The target is region 4 of Sigma-70 from Lachnospiraceae.

Target sequence: MEAFVEKGNLFLLYSGLLKEKQRQIYEYHILEDMSFTEIGLEMGITRQAAQAVFRKADEKLKFIEENLHLAEKWLSIRRCAEEIQNKARDAEIKALAGEIIHGI

Starting antibody Fv, numbered sequentially along each chain: VH: QVQLVQSGAEVKKPGASVKVSCKASGYTFTDYGMHWVRQAPGQGLEWMGRIGYEPTITKYAPRLQDRVTMTRDTSTSTVYMELSSLRSEDTAVYYCAREIGLGLSSLDYWGQGTTVTVSS VL: DVVMTQSPLSLPVTLGQPASISCKSSQSLQNRLGINYLNWFQQRPGQSPRRLIYEASKRDSGVPDRFSGSGSGTDFTLKISRVEAEDVGVYYCMQYKQHTYTFGQGTRLEIK

Structure prediction before any mutation:
């Protein structure tokens, strides 16, 4: 799994626990693929300041996941639902598994 | 419950300035940004800019950048938008709208609007 | 600037019939995870705008399920499955992928 996908998924789960500046810089870097130089220009701060805020946000998201494990749990549920969808022959059961996959 | 209450209607002459207030309640004021959007009579919505909280980060629409200033007062949970060098084209209803604090900004709650009329 | 283009600009509809509004952006609104930075707003006569749809397809709390959003990248659609009298108003799409937000021109929905 690409590193930005993993970080993006943690951000989508936990971004509400970040301060506004942390959310903005993390979103710009991970979801929008902006460099810290570009972020610095956009926000009127130095590249180094943008990077420092990003590191703090990244550490916080990792810390939250290490304690709550929501990303790990969602991945496990998705894998089970995908296996049910693949193994089931009943169209209704396949559809229910698909709803689980889209709901997580 | 989230409420955004704006100051009353204003009548101004060309060349003057106007300062519209937006008082927030029902949420943690310091965790969310605020946007301003205006609507000229019979026209569509025009985004004017935003102000965040930490640091105070502003972003203004390029065509208004030289005339608009957004500020806040945390002690009163109030955001202000000031537009200077008013022209007749600035006659509009001005709205404040809250930025969602979940990382993917969007204007979820809107104030009631403030009518600003610029006439000679 | 990202230009947002709505069509039609005027949409007369018979009560109970479906309505469909198109919104096109001059640049992709999709991020690296496939999330589209597009909102839909409804403005009833004499009222402030109200958000209906965020992230192109997610309905806000309290928005009737007859409203749905779809599309990705540059092409987006708002659908109303069965128009009711309370749906009269102007509908706007808005992009927030770029940090200078822009609205479409608006689509005025009227009952025939």
């Amino acid at each position: 799994m690409e590193a930005f996908v993993e970080k993006g998924n943690l951000f989508l789960l936990y971004s509400g626990l970040l301060k506004e500046k942390q959310r903005q810089i993390y979103e710009y870097h991970i979801l929008e693929d902006m460099s810290f130089t570009e972020i610095g220009l956009e926000m009127g701060i130095t590249r180094q300041a943008a990077q420092a805020v990003f590191r703090k946000a990244d550490e916080k998201l990792k810390f939250i996941e290490e304690n709550l494990h929501l990303a790990e749990k969602w991945l496990s549920i998705r894998r089970c639902a995908e296996e049910i969808q693949n193994k089931a022959r009943d169209a209704e059961i396949k559809a229910l598994a698909g709803e689980i996959i889209h709901g997580i | 419950q989230v409420q955004l209450v704006q100051s009353g209607a204003e009548v101004k002459k060309p060349g003057a300035s106007v300062k519209v207030s937006c008082k927030a309640s029902g949420y943690t004021f310091t965790d969310y940004g605020m946007h301003w959007v205006r609507q000229a009579p019979g026209q569509g919505l025009e985004w004017m800019g935003r102000i965040g909280y930490e640091p105070t980060i502003t972003k203004y629409a390029p065509r208004l950048q030289d005339r608009v200033t957004m500020t806040r007062d945390t002690s009163t949970s109030t955001v202000y938008m000031e537009l200077s060098s008013l022209r007749s084209e600035d006659t509009a209803v001005y709205y404040c709208a809250r930025e969602i604090g979940l990382g993917l900004s969007s204007l979820d709650y809107w104030g009631q609007g403030t009518t600003v009329t610029v006439s000679s | 600037d990202v230009v947002m283009t709505q069509s039609p600009l005027s949409l007369p509809v018979t009560l109970g019939q479906p309505a469909s509004i198109s919104c096109k952006s001059s640049q992709s609104l999709q991020n690296r995870l496939g999330i589209n930075y597009l909102n839909w707003f409804q403005q009833r006569p004499g009222q402030s705008p109200r958000r209906l749809i965020y992230e192109a397809s997610k309905r806000d709390s309290g928005v009737p399920d007859r409203f749905s959003g779809s599309g990705s990248g540059t092409d987006f659609t708002l659908k109303i499955s069965r128009v009711e009298a309370e749906d009269v108003g102007v509908y706007y799409c808005m992009q927030y992928k770029q940090h200078t937000y822009t609205f479409g021109q608006g689509t005025r929905l009227e009952i025939k």

Every structure and effect here comes from a model's prediction and assessment of the interface, not from measurement.

## Step 1: VL N31R and K97H

Problem: In the starting design, our first reference, VL N31 rests against target L31 and VL K97 forms a salt bridge with target E32. What do N31R and K97H do together?

Solution: The variant ranks far lower and cannot be placed reliably on the target. Arginine may crowd L31, and mostly neutral histidine probably gives up the salt bridge, but the two effects cannot be separated.

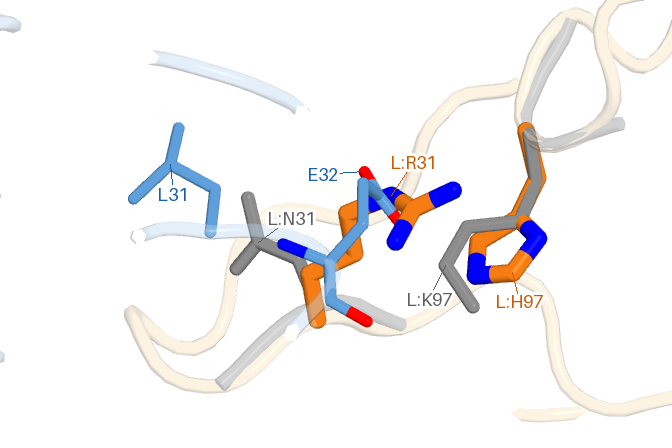
VL N31R and K97H on the earlier pose, with old side chains gray, new ones orange, and target L31 and E32 blue. The close-ups each come from a single predicted structure, whose polar contacts are dashed; the text counts only contacts that most of the models share.

## Step 2: VH E99A and VL R32Y

Problem: VH E99 lies near the like-charged target E20. VL R32 touches target F4 and L31, hydrogen-bonds to the I30 and L31 backbone, and pairs with D33. How does VH E99A with VL R32Y fare?

Solution: Predicted affinity is far lower, and no dependable binding mode emerges. Tyrosine cannot replace the salt bridge to D33, a plausible cause, though E99A may contribute.

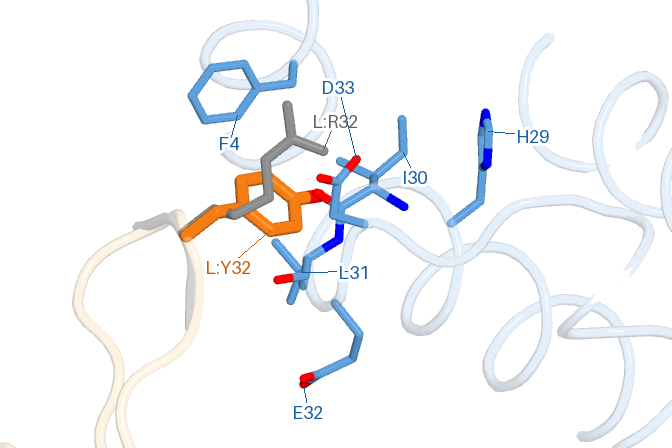
VL R32Y on the earlier pose, near target F4, I30, L31 and D33.

## Step 3: VH G103E

Problem: VH G103, in CDR-H3, only grazes target E27. What happens when G103E gives it an acidic side chain?

Solution: The design ranks lower, and its placement is uncertain. Repulsion between the new glutamate and E27 is a reasonable guess.

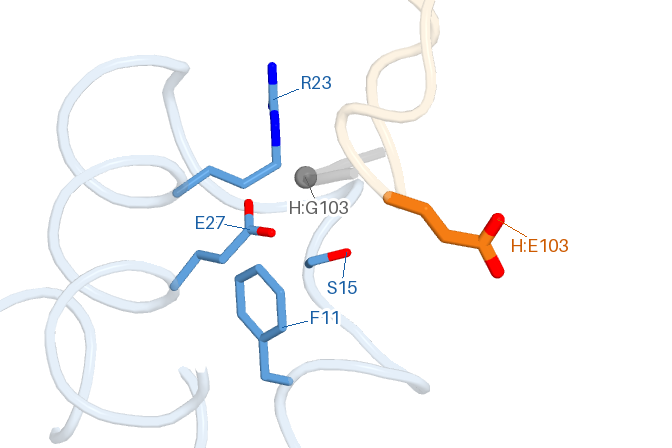
VH G103E with target F11, S15, R23 and E27.

## Step 4: VL L33G

Problem: VL L33, in CDR-L1, nestles among target F4, V5, G8, L12 and L31. What does L33G do?

Solution: It ranks far below the reference, with no trustworthy model of the complex. Glycine probably leaves this hydrophobic, helical patch uncovered and may loosen the loop too.

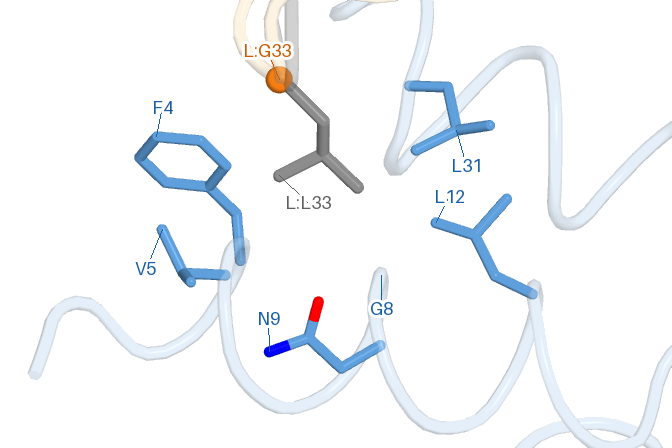
VL L33G on the earlier pose, among target F4, V5, G8, L12 and L31.

## Step 5: VH E54D

Problem: VH E54, in CDR-H2, makes only glancing contact with target E20 and K21. Does E54D, with the same charge on a shorter side chain, matter?

Solution: Predicted affinity is higher, and this becomes the reference. D54 sits against E20 and hydrogen-bonds to it through its own backbone. VH Y53 gains packing with E20 and hydrogen bonds to the target backbone at L18 and E20, while VH P55 leaves K21. The shorter residue seems to let the loop settle closer.

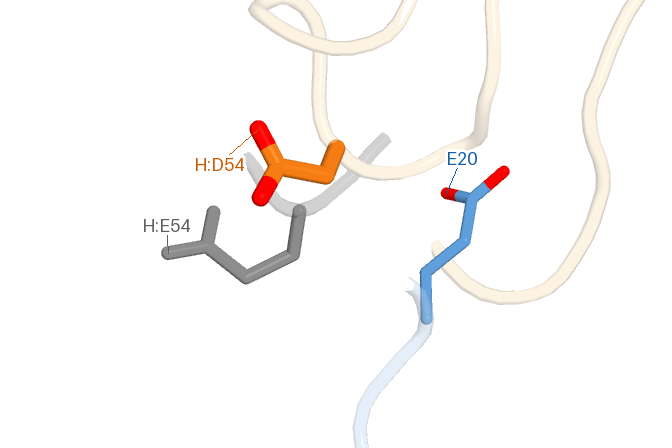
VH E54D beside target E20, with the old binder laid onto the new pose.

## Step 6: VH E99K and G103Y

Problem: VH E99 still lies near target E20, and VH G103 brushes target R23 and E27. What follows from E99K plus G103Y?

Solution: The pair ranks lower. K99 forms a salt bridge with E20, and Y103 meets target E27 and E32, its backbone hydrogen-bonding to E27. However, VH R50 loses its bridge to E20, VL Y37 its hydrogen bond to E27, and VL L33 its contact with target L12. The new interactions appear to displace more useful ones.

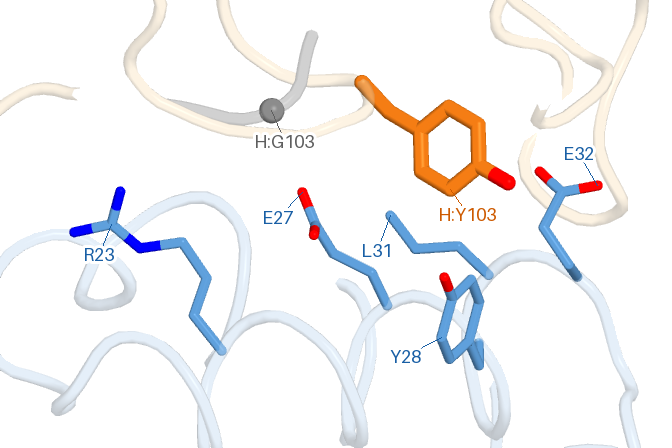
VH G103Y with target R23, E27 and E32.

## Step 7: VH I57V

Problem: VH I57 lies against target E20 and K21. What is the effect of trimming one carbon with I57V?

Solution: The ranking is about the same, so the reference stays. Valine reaches both residues, which suggests the extra carbon adds little.

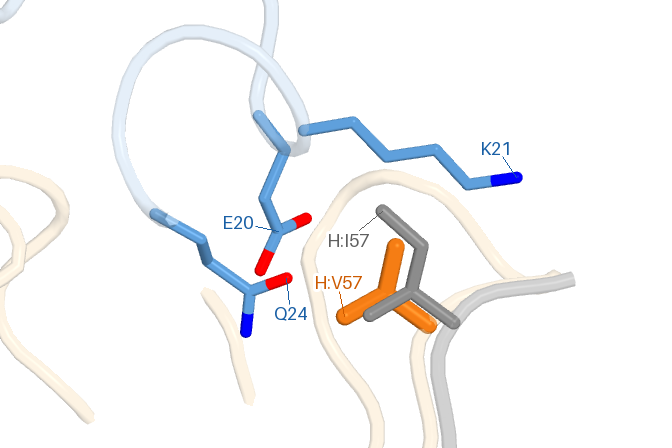
VH I57V near target E20, K21 and Q24.

## Step 8: VL T100R

Problem: VL T100, in CDR-L3, has no consistent contact with the target. Does the positive charge of T100R change anything?

Solution: Predicted affinity is essentially unchanged, and threonine stays. Arginine finds no lasting partner either, presumably because it sits too far from the target's acidic residues.

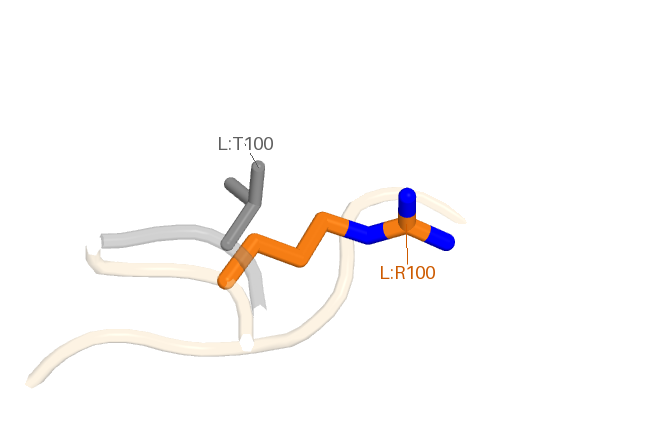
VL T100R, with no target residue close enough to draw.

## Step 9: VH T28I and VL H99L

Problem: VH T28 has no regular target partner, while VL H99 leans on target Y28 and hydrogen-bonds to it. Where do VH T28I and VL H99L leave the design?

Solution: It ranks far lower, with no reliable pose. Leucine's side chain cannot make that hydrogen bond, so H99L is the likelier cause, although neither substitution is tested alone.

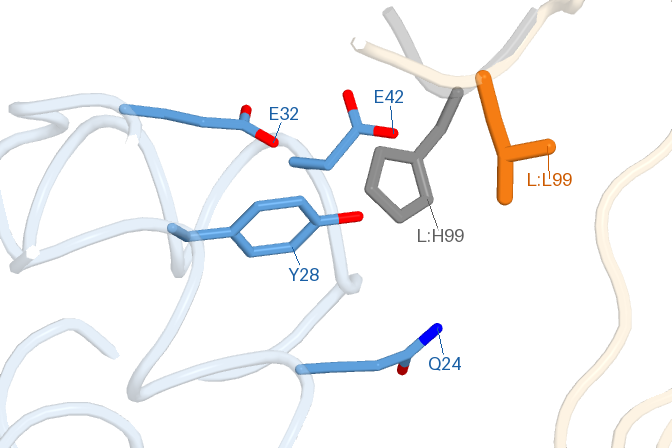
VL H99L on the earlier pose, near target Q24, Y28, E32 and E42.

## Step 10: VH E99Y and VL H99Y

Problem: VH E99 neighbours target E20, and VL H99 hydrogen-bonds to target Y28. What if VH E99Y and VL H99Y put tyrosine at both positions?

Solution: Predicted affinity is much lower, and the complex cannot be modelled with confidence. Tyrosine may be too large to reproduce histidine's fit against Y28, but the VH substitution could also be responsible.

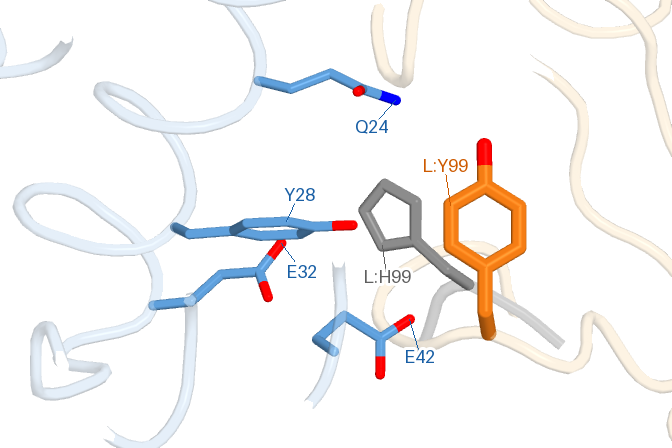
VL H99Y on the earlier pose, near target Q24, Y28, E32 and E42.

## Step 11: VH I100H

Problem: VH I100, in CDR-H3, just skims target R23. How does the more polar I100H compare?

Solution: It ranks higher and becomes the reference, keeping VH E54D. H100 has no persistent target partner, so the contacts do not explain the gain.

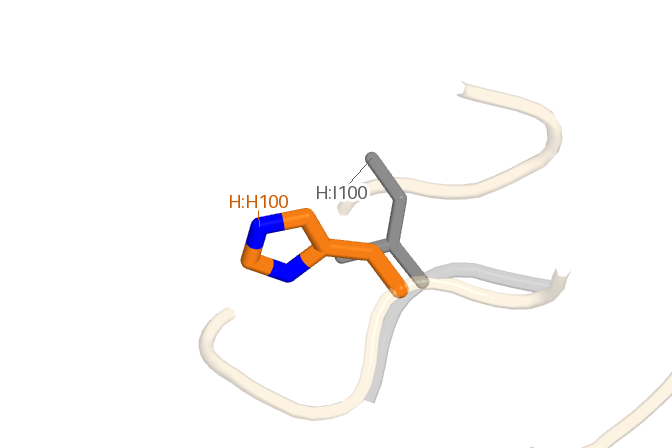
VH I100H, with no target residue close enough to draw.

## Step 12: VH I57V

Problem: In this reference, VH I57 touches target Q24 as well as E20 and K21. Does I57V behave differently now?

Solution: Again the ranking holds about level, and isoleucine stays. Valine keeps E20 and K21 but misses Q24, and VH G101 loses a backbone hydrogen bond to target R23. VH T56 gains a hydrogen bond to K21, and VL L33 picks up target F4. These shifts may cancel out.

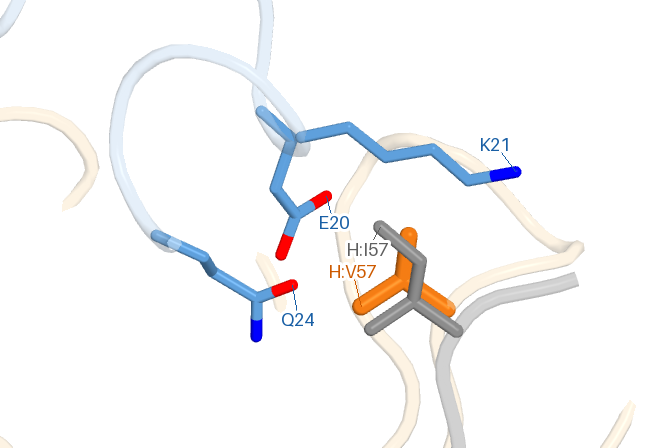
VH I57V beside target E20, K21 and Q24.

## Step 13: VL R32M

Problem: VL R32 still engages target F4, I30, L31 and D33. What does R32M, long but uncharged, do on its own?

Solution: The variant ranks far lower and has no convincing placement. Methionine offers neither the salt bridge to D33 nor the side-chain hydrogen bond to the I30 backbone. In line with step 2, arginine's charged tip appears to matter greatly.

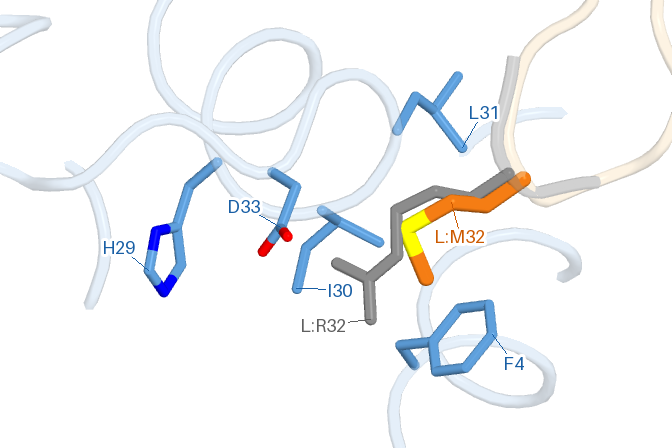
VL R32M on the earlier pose, near target F4, I30, L31 and D33.

## Step 14: VH G103L

Problem: VH G103 now makes no sustained target contact. What comes of the nonpolar substitution G103L?

Solution: Predicted affinity hardly moves, and glycine stays. Leucine only brushes target E27. Some bulk seems tolerable here, which points to charge as the trouble in step 3, although the reference has since changed.

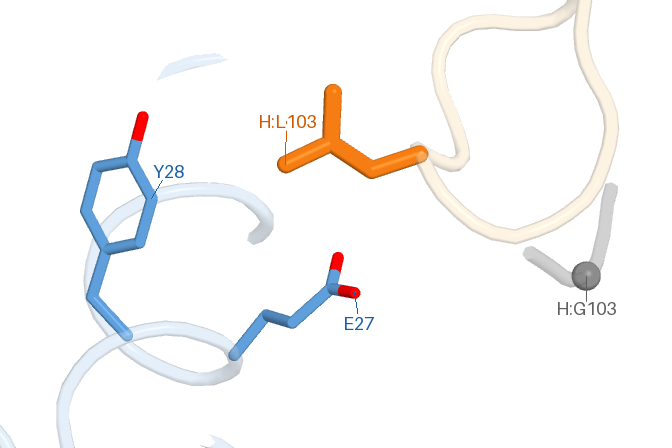
VH G103L near target E27 and Y28, with the old binder laid onto the new pose.

## Step 15: VH T56S and VL Q98L

Problem: Neither VH T56 nor VL Q98 touches the target consistently. How do VH T56S and VL Q98L fare together?

Solution: The pair ranks higher, and both enter the reference. L98 lies against target Y28 and E32, while S56 grazes target K21. VL H99 trades contact with target E42 for packing on Q24 and a hydrogen bond to E27, and VH Y53 loses its bond to target L18. Leucine covering Y28 is a plausible reason, but neither substitution is isolated.

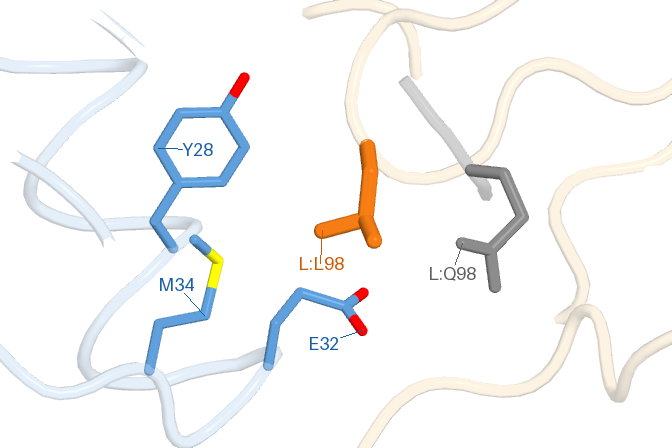
VL Q98L with target Y28, E32 and M34.

## Step 16: VH L107G

Problem: VH L107, in CDR-H3, has no stable contact with the target. What happens when L107G removes its side chain?

Solution: Predicted affinity is higher, and the substitution is kept. G107 finds no target partner either, and VL L98 loses its contact with target E32, so the contacts leave this gain unexplained.

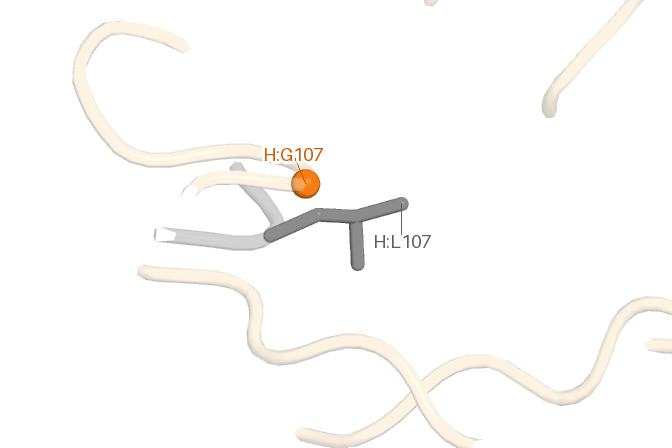
VH L107G, with no target residue close enough to draw.

## What the predictions favor

The best design carries VH E54D, T56S, I100H and L107G, plus VL Q98L. It ranks far higher than the start, and its interface is predicted with moderate confidence.

Final sequence: VH: QVQLVQSGAEVKKPGASVKVSCKASGYTFTDYGMHWVRQAPGQGLEWMGRIGYDPSITKYAPRLQDRVTMTRDTSTSTVYMELSSLRSEDTAVYYCAREHGLGLSSGDYWGQGTTVTVSS VL: DVVMTQSPLSLPVTLGQPASISCKSSQSLQNRLGINYLNWFQQRPGQSPRRLIYEASKRDSGVPDRFSGSGSGTDFTLKISRVEAEDVGVYYCMQYKLHTYTFGQGTRLEIK

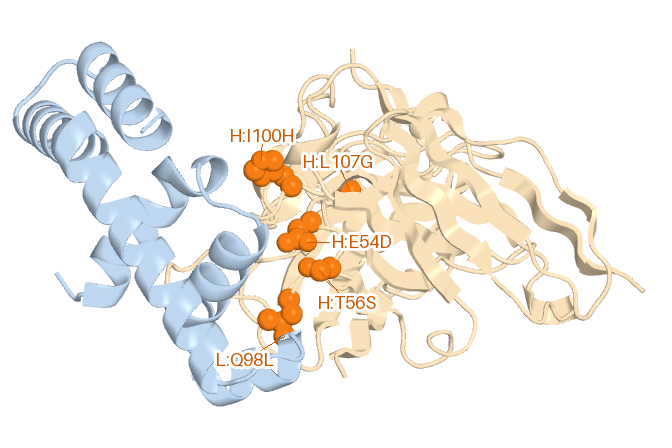
The final complex, with the target pale blue, the binder pale orange and side chains that differ from the start as orange spheres.

In CDR-L1, the predictions favor arginine at VL 32, to reach target D33 and the nearby backbone, and a hydrophobic residue such as leucine at VL 33, to cover target V5, G8, L12 and L31. Around target Y28, they favor histidine at VL 99 and probably leucine at VL 98, though both are judged from paired substitutions. The target's acidic residues keep polar or positive partners: VL Y37 for E27 and E32, VL K97 for E32, and VH K59 for E42.

Near target E20 and K21, the preferred arrangement is a short aspartate at VH 54 beside VH Y53, with isoleucine or valine at VH 57. Histidine at VH 100 and glycine at VH 107 are also favored, without steady target contact.

The predictions argue against removing the charge of VL R32, stripping the side chain from VL L33, or placing an acid at VH 103 near target E27. They also suggest avoiding new contacts that come at the expense of established ones.